Biochemist: The target is a Myb-like domain-containing protein from Acroporidae, possibly one domain of it: MAPFRWPEARHELALAKEVAQHSPEKPDEWNAVAKRLGKAFSTDSCSVELKGRGCREKMDRILTKYKEEDMKGLKRSGTEEEFTEIQQLCEDILVYRRDMIEIRKIEKESRMKKDQEDKRKGEEMRQAAVERLAKRRSDAGTSGGATCDVSSSGSDEETPSKGNI
The starting design is a 71-residue minibinder: SLARIIDIFERYIDDAGSFAAQGFLRILQRYQRNGRYSSRRAIRRFKRRLERYRDDDNPNKREFARLVIAL

Modelled complex:
């Protein structure tokens, strides 16, 4: 059976609507798009079977053509309403794709920044522990001089409540 | 499509700093102003889920939730 060649503007519009609505990225998602469109394009006399990769590649060609036409100010053939709608859908798809790239960049940068902050907080916690240990050693030396006769030289800030922990 | 963006924001909320959160807010705001009804509905549901973070122990979660709810 010959490959489907997208013979009418309504077929390209239907693909653009599917992509704008569902934003397929993984092969399974593209296969779902292809299955829905194949069913919608089939007639009693012509069975249409589409593949997800074919739909993705066709959408990429449509977007490439849209970018070229926008740059040149050219219009495609077809009804004016369909032509305007597919142009809007292409813009929506391109904006979504840029947003996803930006979000993934933000996610990566935020992960890296969190890792740096975790290292800094770990250093602060170690430094605070060192300072508490130094203070306890100083307090133990001071109290060993005069005021405390209780053998508390082993006391840490974790002293249990009297009677238990 | 917006659902995927929201899923990323939700996973991100644990790690978010104020700077990164503003990038996400700009994107959400665009969809709220210019998006389809389903996009605005998805944002409304997201705001509702974030109400639970108003009292979260993590200050980044509290601030991010506050900013998104205010959209």
């Amino acid at each position: 059976m010959a490959p489907f060649r997208w013979p009418e503007a309504r077929h390209e519009l239907a693909l653009a609507k599917e992509v704008a609505q569902h934003s397929p990225e993984k092969p399974d998602e593209w296969n779902a798009v292809a299955k829905r469109l194949g069913k919608a394009f089939s007639t009693d006399s012509c069975s249409v079977e589409l593949k997800g990769r074919g739909c993705r590649e066709k959408m990429d060609r449509i977007l490439t053509k849209y970018k070229e036409e926008d740059m040149k100010g050219l219009k495609r053939s077809g009804t004016e309403e369909e032509f305007t709608e597919i142009q809007q859908l292409c813009e929506d798809i391109l904006v979504y794709r840029r947003d996803m790239i930006e979000i993934r960049k933000i996610e990566k940068e935020s992960r890296m920044k969190k890792d740096q902050e975790d290292k800094r907080k770990g250093e602060e916690m170690r430094q605070a522990a060192v300072e508490r240990l130094a203070k306890r050693r100083s307090d133990a030396g001071t109290s060993g001089g005069a005021t405390c006769d209780v053998s508390s030289s082993g006391s840490d800030e974790e002293t249990p409540s009297k009677g238990n922990i | 499509s917006l659902a995927r963006i929201i899923d990323i924001f939700e996973r991100y909320i644990d790690d978010a700093g104020s700077f990164a959160a503003q990038g996400f807010l700009r994107i959400l705001q665009r969809y709220q102003r210019n998006g389809r009804y389903s996009s605005r509905r998805a944002i409304r549901r997201f705001k509702r889920r974030l109400e639970r973070y108003r009292d979260d122990d993590n200050p980044n979660k509290r601030e991010f939730a506050r900013l998104v709810i205010a959209l």
Where on the target is the binder meant to sit?

Structural biologist: Mostly on helices. One stretch runs from the target's Leu89 to Lys114, and the other lies around Gln21, His22 and Glu29, with Ser23 and Glu25 in a nearby loop. The surface is mixed. Tyr96, Met100, Ile103 and Ile106 offer greasy patches, while acids such as Glu29, Asp92, Asp99, Glu102, Glu107 and Glu109 alternate with bases such as Arg98, Lys105, Arg111 and Lys114. Structures and outcomes here are all computed by a prediction model, and no experiment has tested them.

Biochemist: What is the first baseline?

Structural biologist: The starting design itself. The model doesn't place it reliably on the target, so its contacts can't be read.

Biochemist: Trial 1 is Arg36Gln, in a binder loop. It swaps a positive charge for a neutral, polar side chain. How does it fare?

Structural biologist: Arg36Gln is predicted to be tolerated, ranking about level with the baseline, which stays as it was. Neither version docks reliably, so no contact can be compared. All we can say is that losing this charge makes little difference in this background.

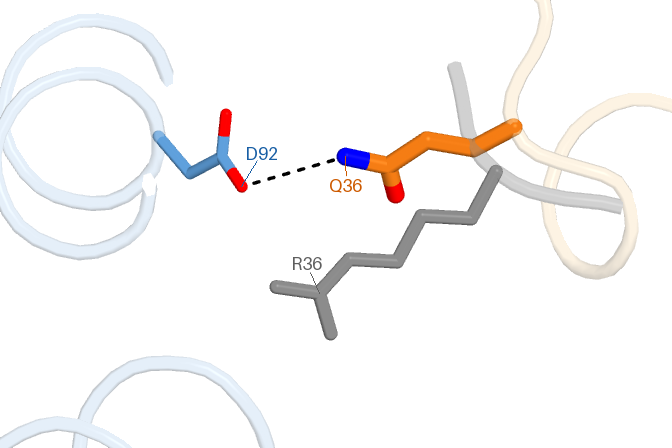
Close-up of Arg36Gln, with the old side chain gray, the new one orange and the target's Asp92 blue, the old binder being laid onto the new pose. Here and below, any dashes link polar atoms that lie close in one sampled model; some don't hold up in repeat predictions, and the text doesn't count them.

Biochemist: Trial 2 is Arg30Leu, on the binder's helix 2. A long, charged side chain becomes a shorter, greasy one. What happens?

Structural biologist: This edit is predicted to be damaging, so Arg30 stays. Again there is no dependable pose before or after, and the contacts can't say why. Leucine does remove a positive charge, which may matter on a target surface with so many acids.

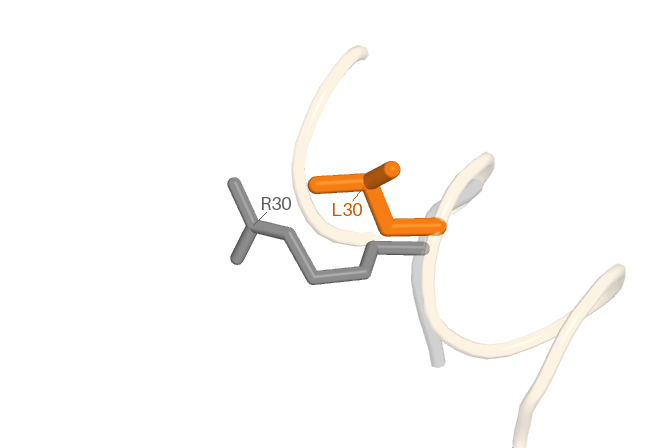
Close-up of Arg30Leu, the old binder laid onto the new pose, with no target residue near enough to be drawn.

Biochemist: Trial 3 is Arg4Lys, on helix 1. The positive charge stays, but the side chain changes shape. Does that matter?

Structural biologist: Arg4Lys is predicted to be advantageous, and Lys4 is carried forward in the new baseline. The model now finds a pose it trusts. In it, Lys4 forms a salt bridge with the target's Glu29, its side chain hydrogen-bonds to the backbone of the target's Ser23, and it lies against Ser23 and Tyr96. A positive group suits Glu29, but arginine is positive too, so charge alone doesn't explain the gain. With no readable pose for Arg4, the cause stays open.

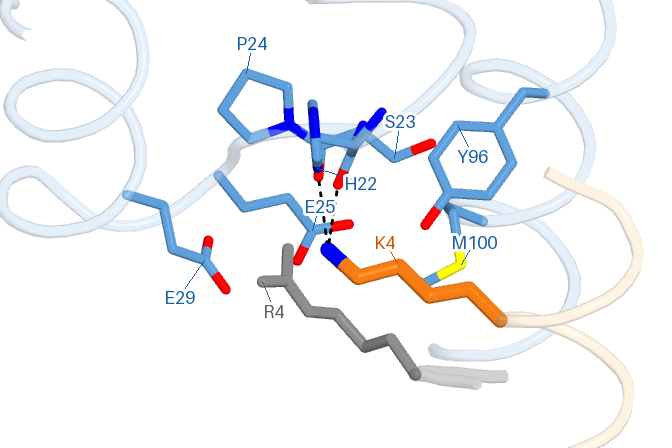
Close-up of Arg4Lys, with target residues including Ser23, Glu29 and Tyr96 drawn.

Biochemist: Trial 4 returns to position 30 with Arg30Tyr, an aromatic side chain in place of the charged one. What is the prediction?

Structural biologist: It is expected to be a much weaker binder, and the baseline keeps Arg30. There, Arg30 makes a salt bridge with the target's Asp99, although it also sits near the like-charged Arg98. With tyrosine, the model loses its confident docking. The likely reason is the missing positive charge opposite Asp99, which would fit the leucine result as well.

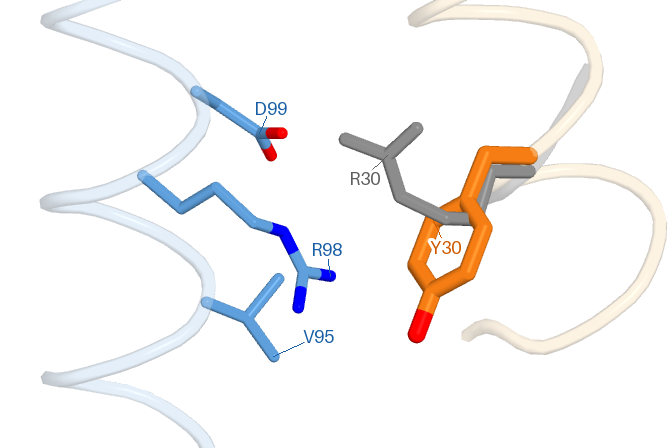
Close-up of Arg30Tyr, the variant laid onto the earlier design's pose, with the target's Val95, Arg98 and Asp99 drawn.

Biochemist: Trial 5 is Ser1Trp, in the loop at the binder's very start. One of the smallest side chains becomes the largest. How does it rank?

Structural biologist: Ser1Trp is predicted to be strongly damaging, so it is dropped. In the baseline, Ser1 rests against the target's Tyr96. With tryptophan, no trustworthy pose remains. An aromatic partner for Tyr96 might sound attractive, but the indole is probably too bulky for a spot that holds a serine.

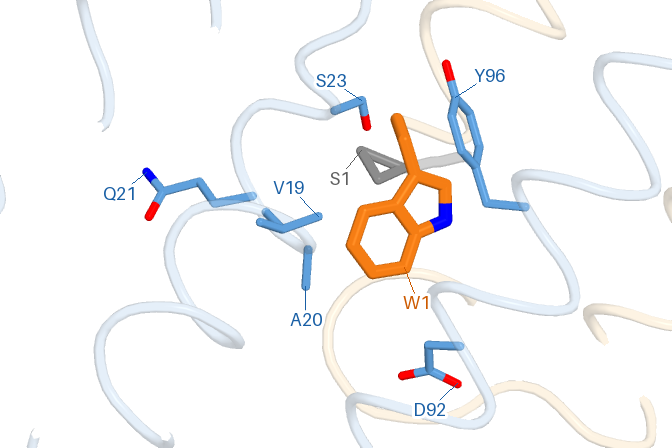
Close-up of Ser1Trp, with target residues including Ser23, Asp92 and Tyr96 drawn.

Biochemist: Trial 6 is Ile5Gln, on helix 1, where a polar amide replaces a hydrocarbon side chain. And the outcome?

Structural biologist: The edit is predicted to be strongly damaging, and Ile5 is kept. Ile5 sits against the target's Tyr96 and Ile103, and the glutamine version has no reliable placement. A polar side chain is likely a poor match for those largely greasy neighbors.

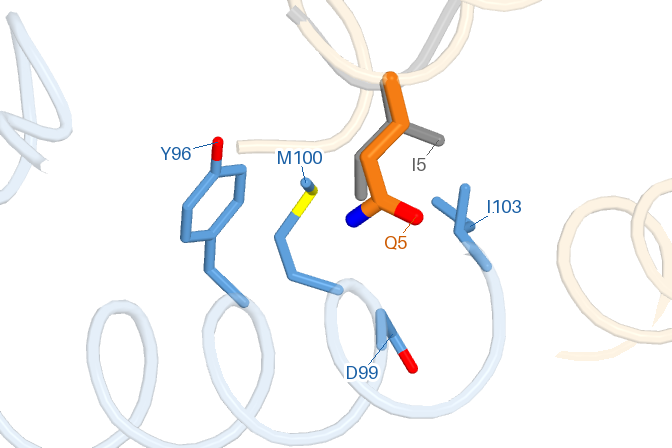
Close-up of Ile5Gln, the variant laid onto the earlier design's pose, with the target's Tyr96, Asp99, Met100 and Ile103 drawn.

Biochemist: Trial 7 is Phe9Trp, also on helix 1. One aromatic replaces another, with more bulk. Is there room for it?

Structural biologist: Apparently not: Phe9Trp is predicted to be strongly damaging. The baseline's Phe9 has no lasting contact with the target, and the tryptophan variant has no dependable pose, so the contacts don't explain the drop. The extra size is one possible cause. Phe9 stays.

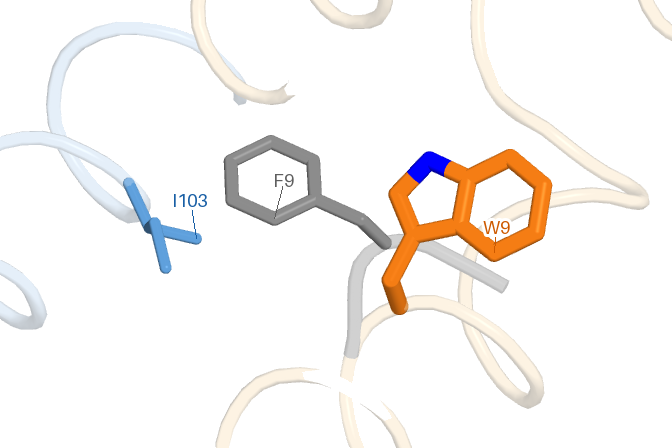
Close-up of Phe9Trp, with the target's Ile103 drawn.

Biochemist: Trial 8 is Ile27Leu, on helix 2. The two side chains have the same atoms, branched differently. Does the model distinguish them?

Structural biologist: Sharply. Ile27Leu is expected to be a far weaker binder, and the baseline doesn't change. Ile27 nestles against the target's Asp99, Glu102 and Ile103, whereas the leucine variant can't be docked with confidence. Size and polarity are nearly identical, so they offer no explanation; the position simply seems sensitive to shape.

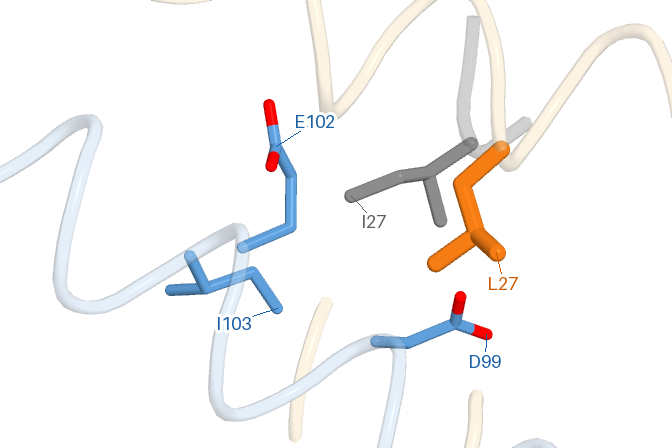
Close-up of Ile27Leu, the variant laid onto the earlier design's pose, with the target's Asp99, Glu102 and Ile103 drawn.

Biochemist: Trial 9 is Gly23Arg, on helix 2. A residue with no side chain gains a long, positive one. What does that do?

Structural biologist: Gly23Arg is predicted to be highly advantageous, and Arg23 joins Lys4 in the baseline. Gly23 only grazes the target's Ile106. Arg23 forms salt bridges with the target's Glu102 and Glu109 and lies along Ile106, despite having the like-charged Lys105 nearby. Two acids within reach probably favor the new charge.

Biochemist: Does the rest of the interface stay put?

Structural biologist: Not entirely. The binder's Ser1 gains a backbone hydrogen bond to the target's Ser23, and Ile5 now reaches Asp99 and Met100. In exchange, Arg26 gives up its salt bridge with Glu102, Lys4 its contact with Tyr96, and Ile27 its contact with Ile103.

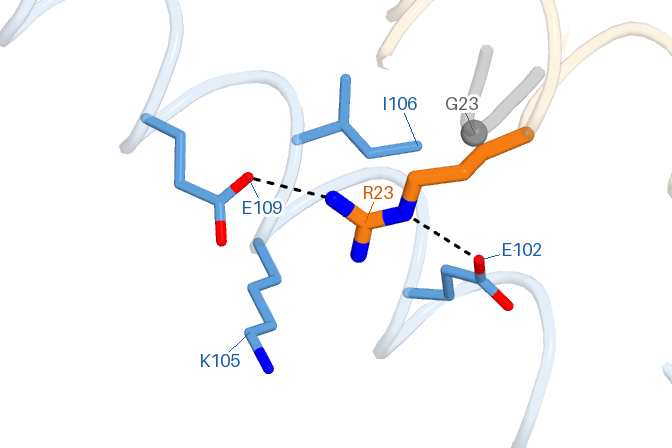
Close-up of Gly23Arg, with the target's Glu102, Lys105, Ile106 and Glu109 drawn.

Biochemist: Trial 10 is Tyr12Ile, on helix 1, trading an aromatic ring and its hydroxyl for a smaller, purely greasy side chain. Better or worse?

Structural biologist: Better: Tyr12Ile is predicted to be advantageous, and the baseline now carries Lys4, Ile12 and Arg23. Tyr12 touches only the target's Glu107, while Ile12 keeps that contact and adds Ile106. Matching one greasy side chain with another is a plausible reason. The binder's Arg11 also ends up near the target's Arg111, a like-charge pairing that doesn't outweigh the gain.

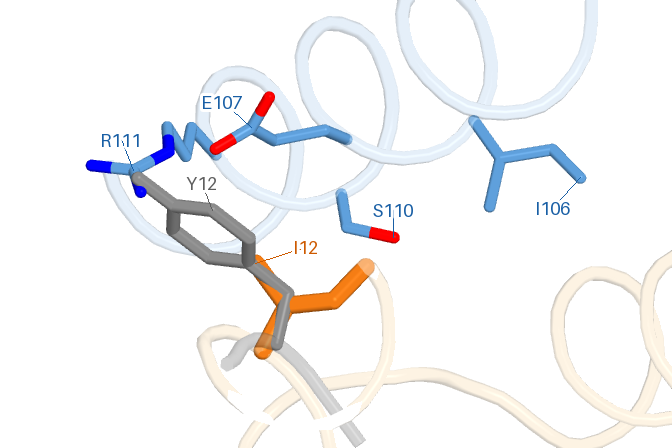
Close-up of Tyr12Ile, with the target's Ile106, Glu107, Ser110 and Arg111 drawn.

Biochemist: Trial 11 is Phe9Ser, which puts a small, polar side chain at position 9. What follows?

Structural biologist: A large loss: Phe9Ser is predicted to be strongly damaging. In this baseline, Phe9 does lie against the target's Ile103, and Ser9 has no lasting contact. Ile27 picks up Ile103, but Ile5 lets go of Asp99. Serine is probably too small and too polar to replace the ring, so Phe9 is kept.

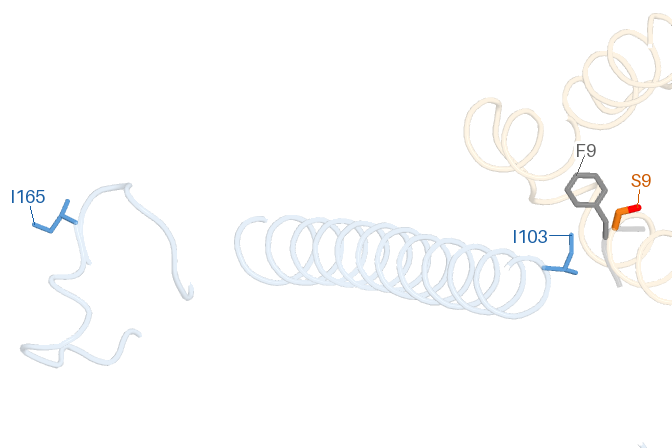
Close-up of Phe9Ser, with target residues including Ile103 drawn.

Biochemist: Trial 12 is Ala16Val, a slightly larger greasy side chain in the loop after helix 1. Does the added bulk count?

Structural biologist: Hardly. Ala16Val is predicted to be tolerated, level with the baseline, which stays. Ala16 makes only slight contact with the target's Ser110; Val16 adds an equally slight one with Ile106. Meanwhile, the binder's Arg11 loses its salt bridge with the target's Glu107. Small changes in both directions would fit a level result.

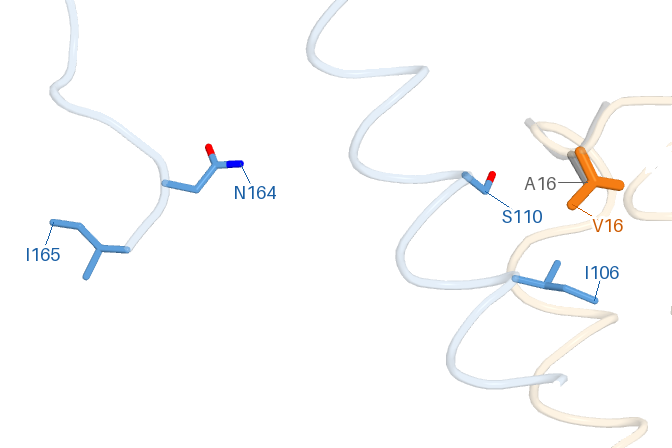
Close-up of Ala16Val, with target residues including Ile106 and Ser110 drawn.

Biochemist: Trial 13 is Ile5Leu. Position 5 stays greasy but changes shape. Is that acceptable?

Structural biologist: Yes, Ile5Leu is predicted to be tolerated, though it brings no gain and Ile5 remains. Leu5 still covers the target's Tyr96, Asp99 and Met100 but misses Ile103, and the binder's Ser1 loses a backbone hydrogen bond to Tyr96. Keeping a greasy side chain probably preserves most of what the site needs, in contrast to glutamine.

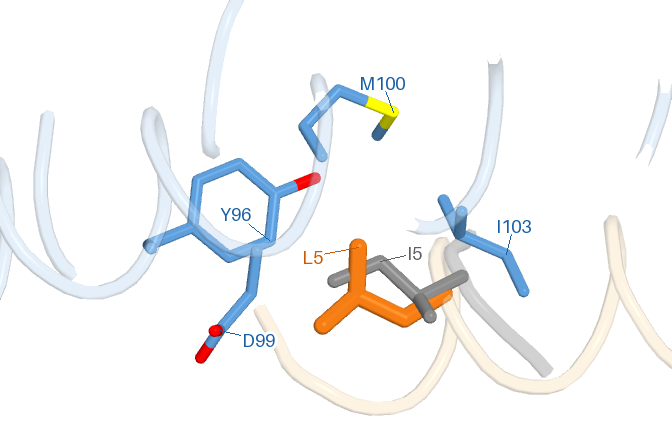
Close-up of Ile5Leu, with the target's Tyr96, Asp99, Met100 and Ile103 drawn.

Biochemist: Trial 14 is Asp15Leu, near the end of helix 1. A negative charge gives way to a greasy side chain. How does the design respond?

Structural biologist: It comes out level: the edit is predicted to be tolerated, and the baseline keeps Asp15. Asp15 lies against the target's Lys114, and Leu15 touches both Lys114 and Arg111. Phe9 gains Ile106, while Arg11 again loses its salt bridge with Glu107. New contacts may be offsetting the lost charge beside two basic residues.

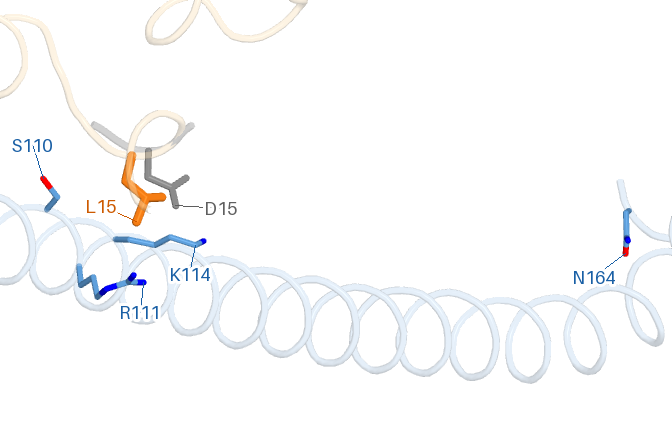
Close-up of Asp15Leu, with target residues including Arg111 and Lys114 drawn.

Biochemist: Trial 15 is Phe64Tyr, on helix 4, which adds a single hydroxyl to the ring. Does it register?

Structural biologist: It does, as Phe64Tyr is predicted to be damaging. Neither side chain holds a steady contact with the target, so the interface doesn't explain the loss. Phe64 stays.

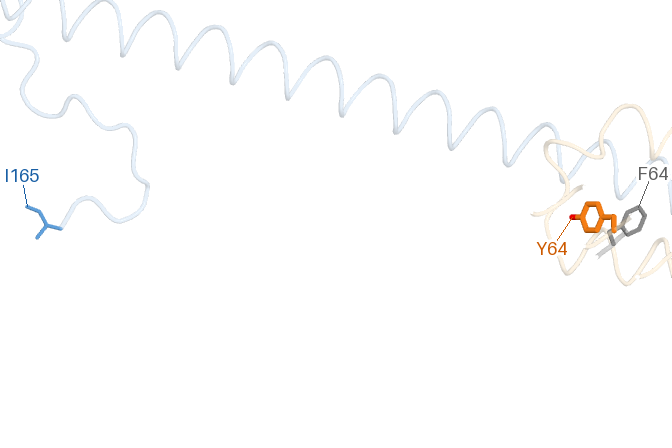
Close-up of Phe64Tyr, with the target's Ile165 drawn.

Biochemist: Trial 16 is Ile27Tyr, a much larger aromatic at the position where leucine was tried. What now?

Structural biologist: Ile27Tyr is expected to be a far weaker binder, so Ile27 stays. The isoleucine touches the target's Asp99 and Glu102; the tyrosine touches Asp99 and Ile103, but the whole pose shifts. Ile5 loses Asp99 and Met100, Asp15 loses Lys114, and Arg30 gains only Val95. The ring's bulk may be what pushes the binder out of place.

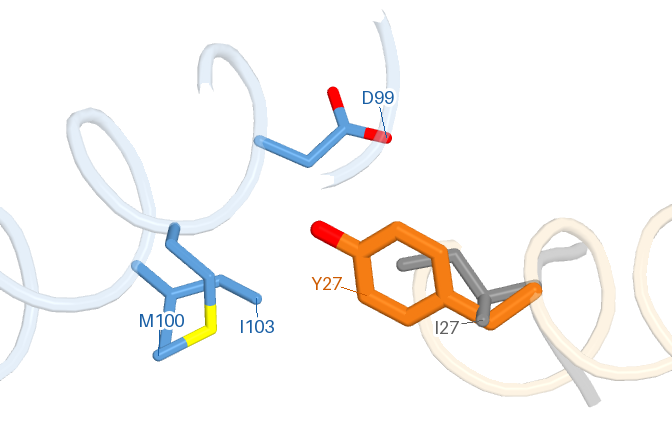
Close-up of Ile27Tyr, the old binder laid onto the new pose, with the target's Asp99, Met100 and Ile103 drawn.

Biochemist: Trial 17 is Phe24Val, on helix 2, a smaller greasy side chain in place of an aromatic. Can it fill in?

Structural biologist: Not fully: it is predicted to be damaging. Phe24 sits firmly against the target's Ile103, while Val24 makes only light contact with Ile103 and Ile106. Valine is greasy enough but probably too small, so the baseline keeps Phe24.

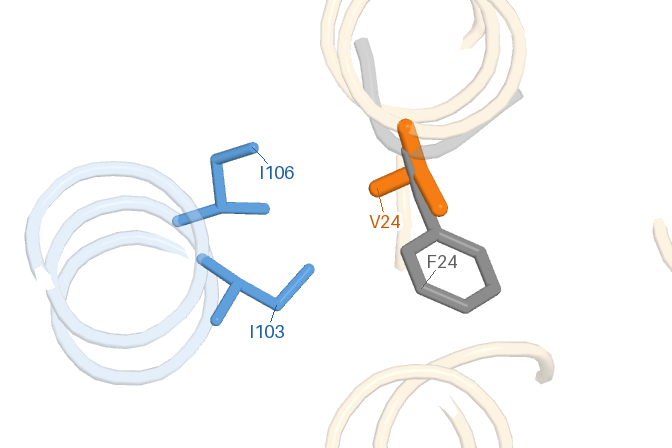
Close-up of Phe24Val, with the target's Ile103 and Ile106 drawn.

Biochemist: Trial 18 is Asn58Ala, in a loop, which removes a polar side chain. What is the verdict?

Structural biologist: Asn58Ala is predicted to be strongly damaging. Asn58 has no steady contact with the target, yet the alanine variant loses its reliable pose. The contacts leave this unexplained, and Asn58 stays.

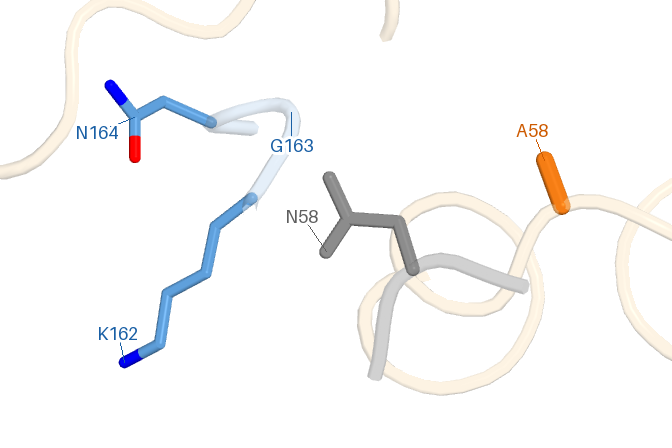
Close-up of Asn58Ala, the variant laid onto the earlier design's pose, with the target's Lys162, Gly163 and Asn164 drawn.

Biochemist: Which design stands at the end?

Structural biologist: The one from trial 10, carrying Arg4Lys, Tyr12Ile and Gly23Arg. It is expected to be a far stronger binder than the start, and its interface is predicted with confidence.
The final sequence: SLAKIIDIFERIIDDAGSFAAQRFLRILQRYQRNGRYSSRRAIRRFKRRLERYRDDDNPNKREFARLVIAL

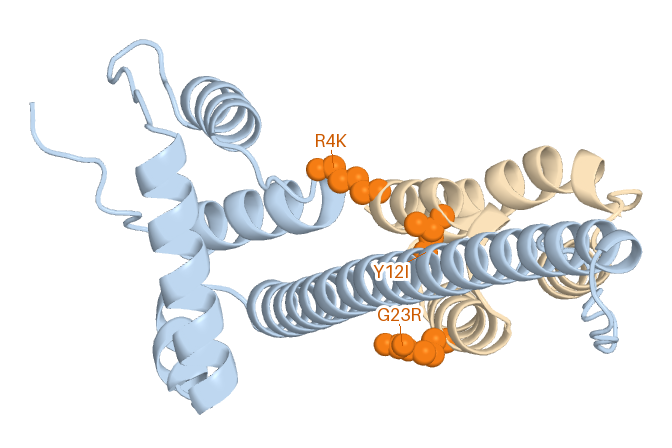
The whole final complex, with the target pale blue, the binder pale orange and the side chains that differ from the start shown as orange spheres.

Biochemist: So what does this target want from a binder?

Structural biologist: The predictions favor a greasy core flanked by positive charges. Around the target's Tyr96, Met100, Ile103 and Ile106, they favor isoleucine at 5 and 12, with leucine also tolerated at 5, and phenylalanine at 9 and 24. Position 27 favors isoleucine over both leucine and tyrosine.

Biochemist: And the charges?

Structural biologist: Lysine at 4 faces Glu29, arginine at 23 faces Glu102 and Glu109, and arginine at 30 faces Asp99. Arg36 pairs with Asp92 in the final pose, but glutamine was tolerated there in the starting background, so its value is uncertain. Ile8 and Tyr31 also touch the target, though no edit tests them.

Biochemist: What should a designer avoid?

Structural biologist: The predictions disfavor a polar side chain at 5, serine or tryptophan at 9, tryptophan at 1, and loss of the positive charge at 30. Positions 15 and 16 look more forgiving. Phe64 and Asn58 are best left alone, even though their contacts don't show why.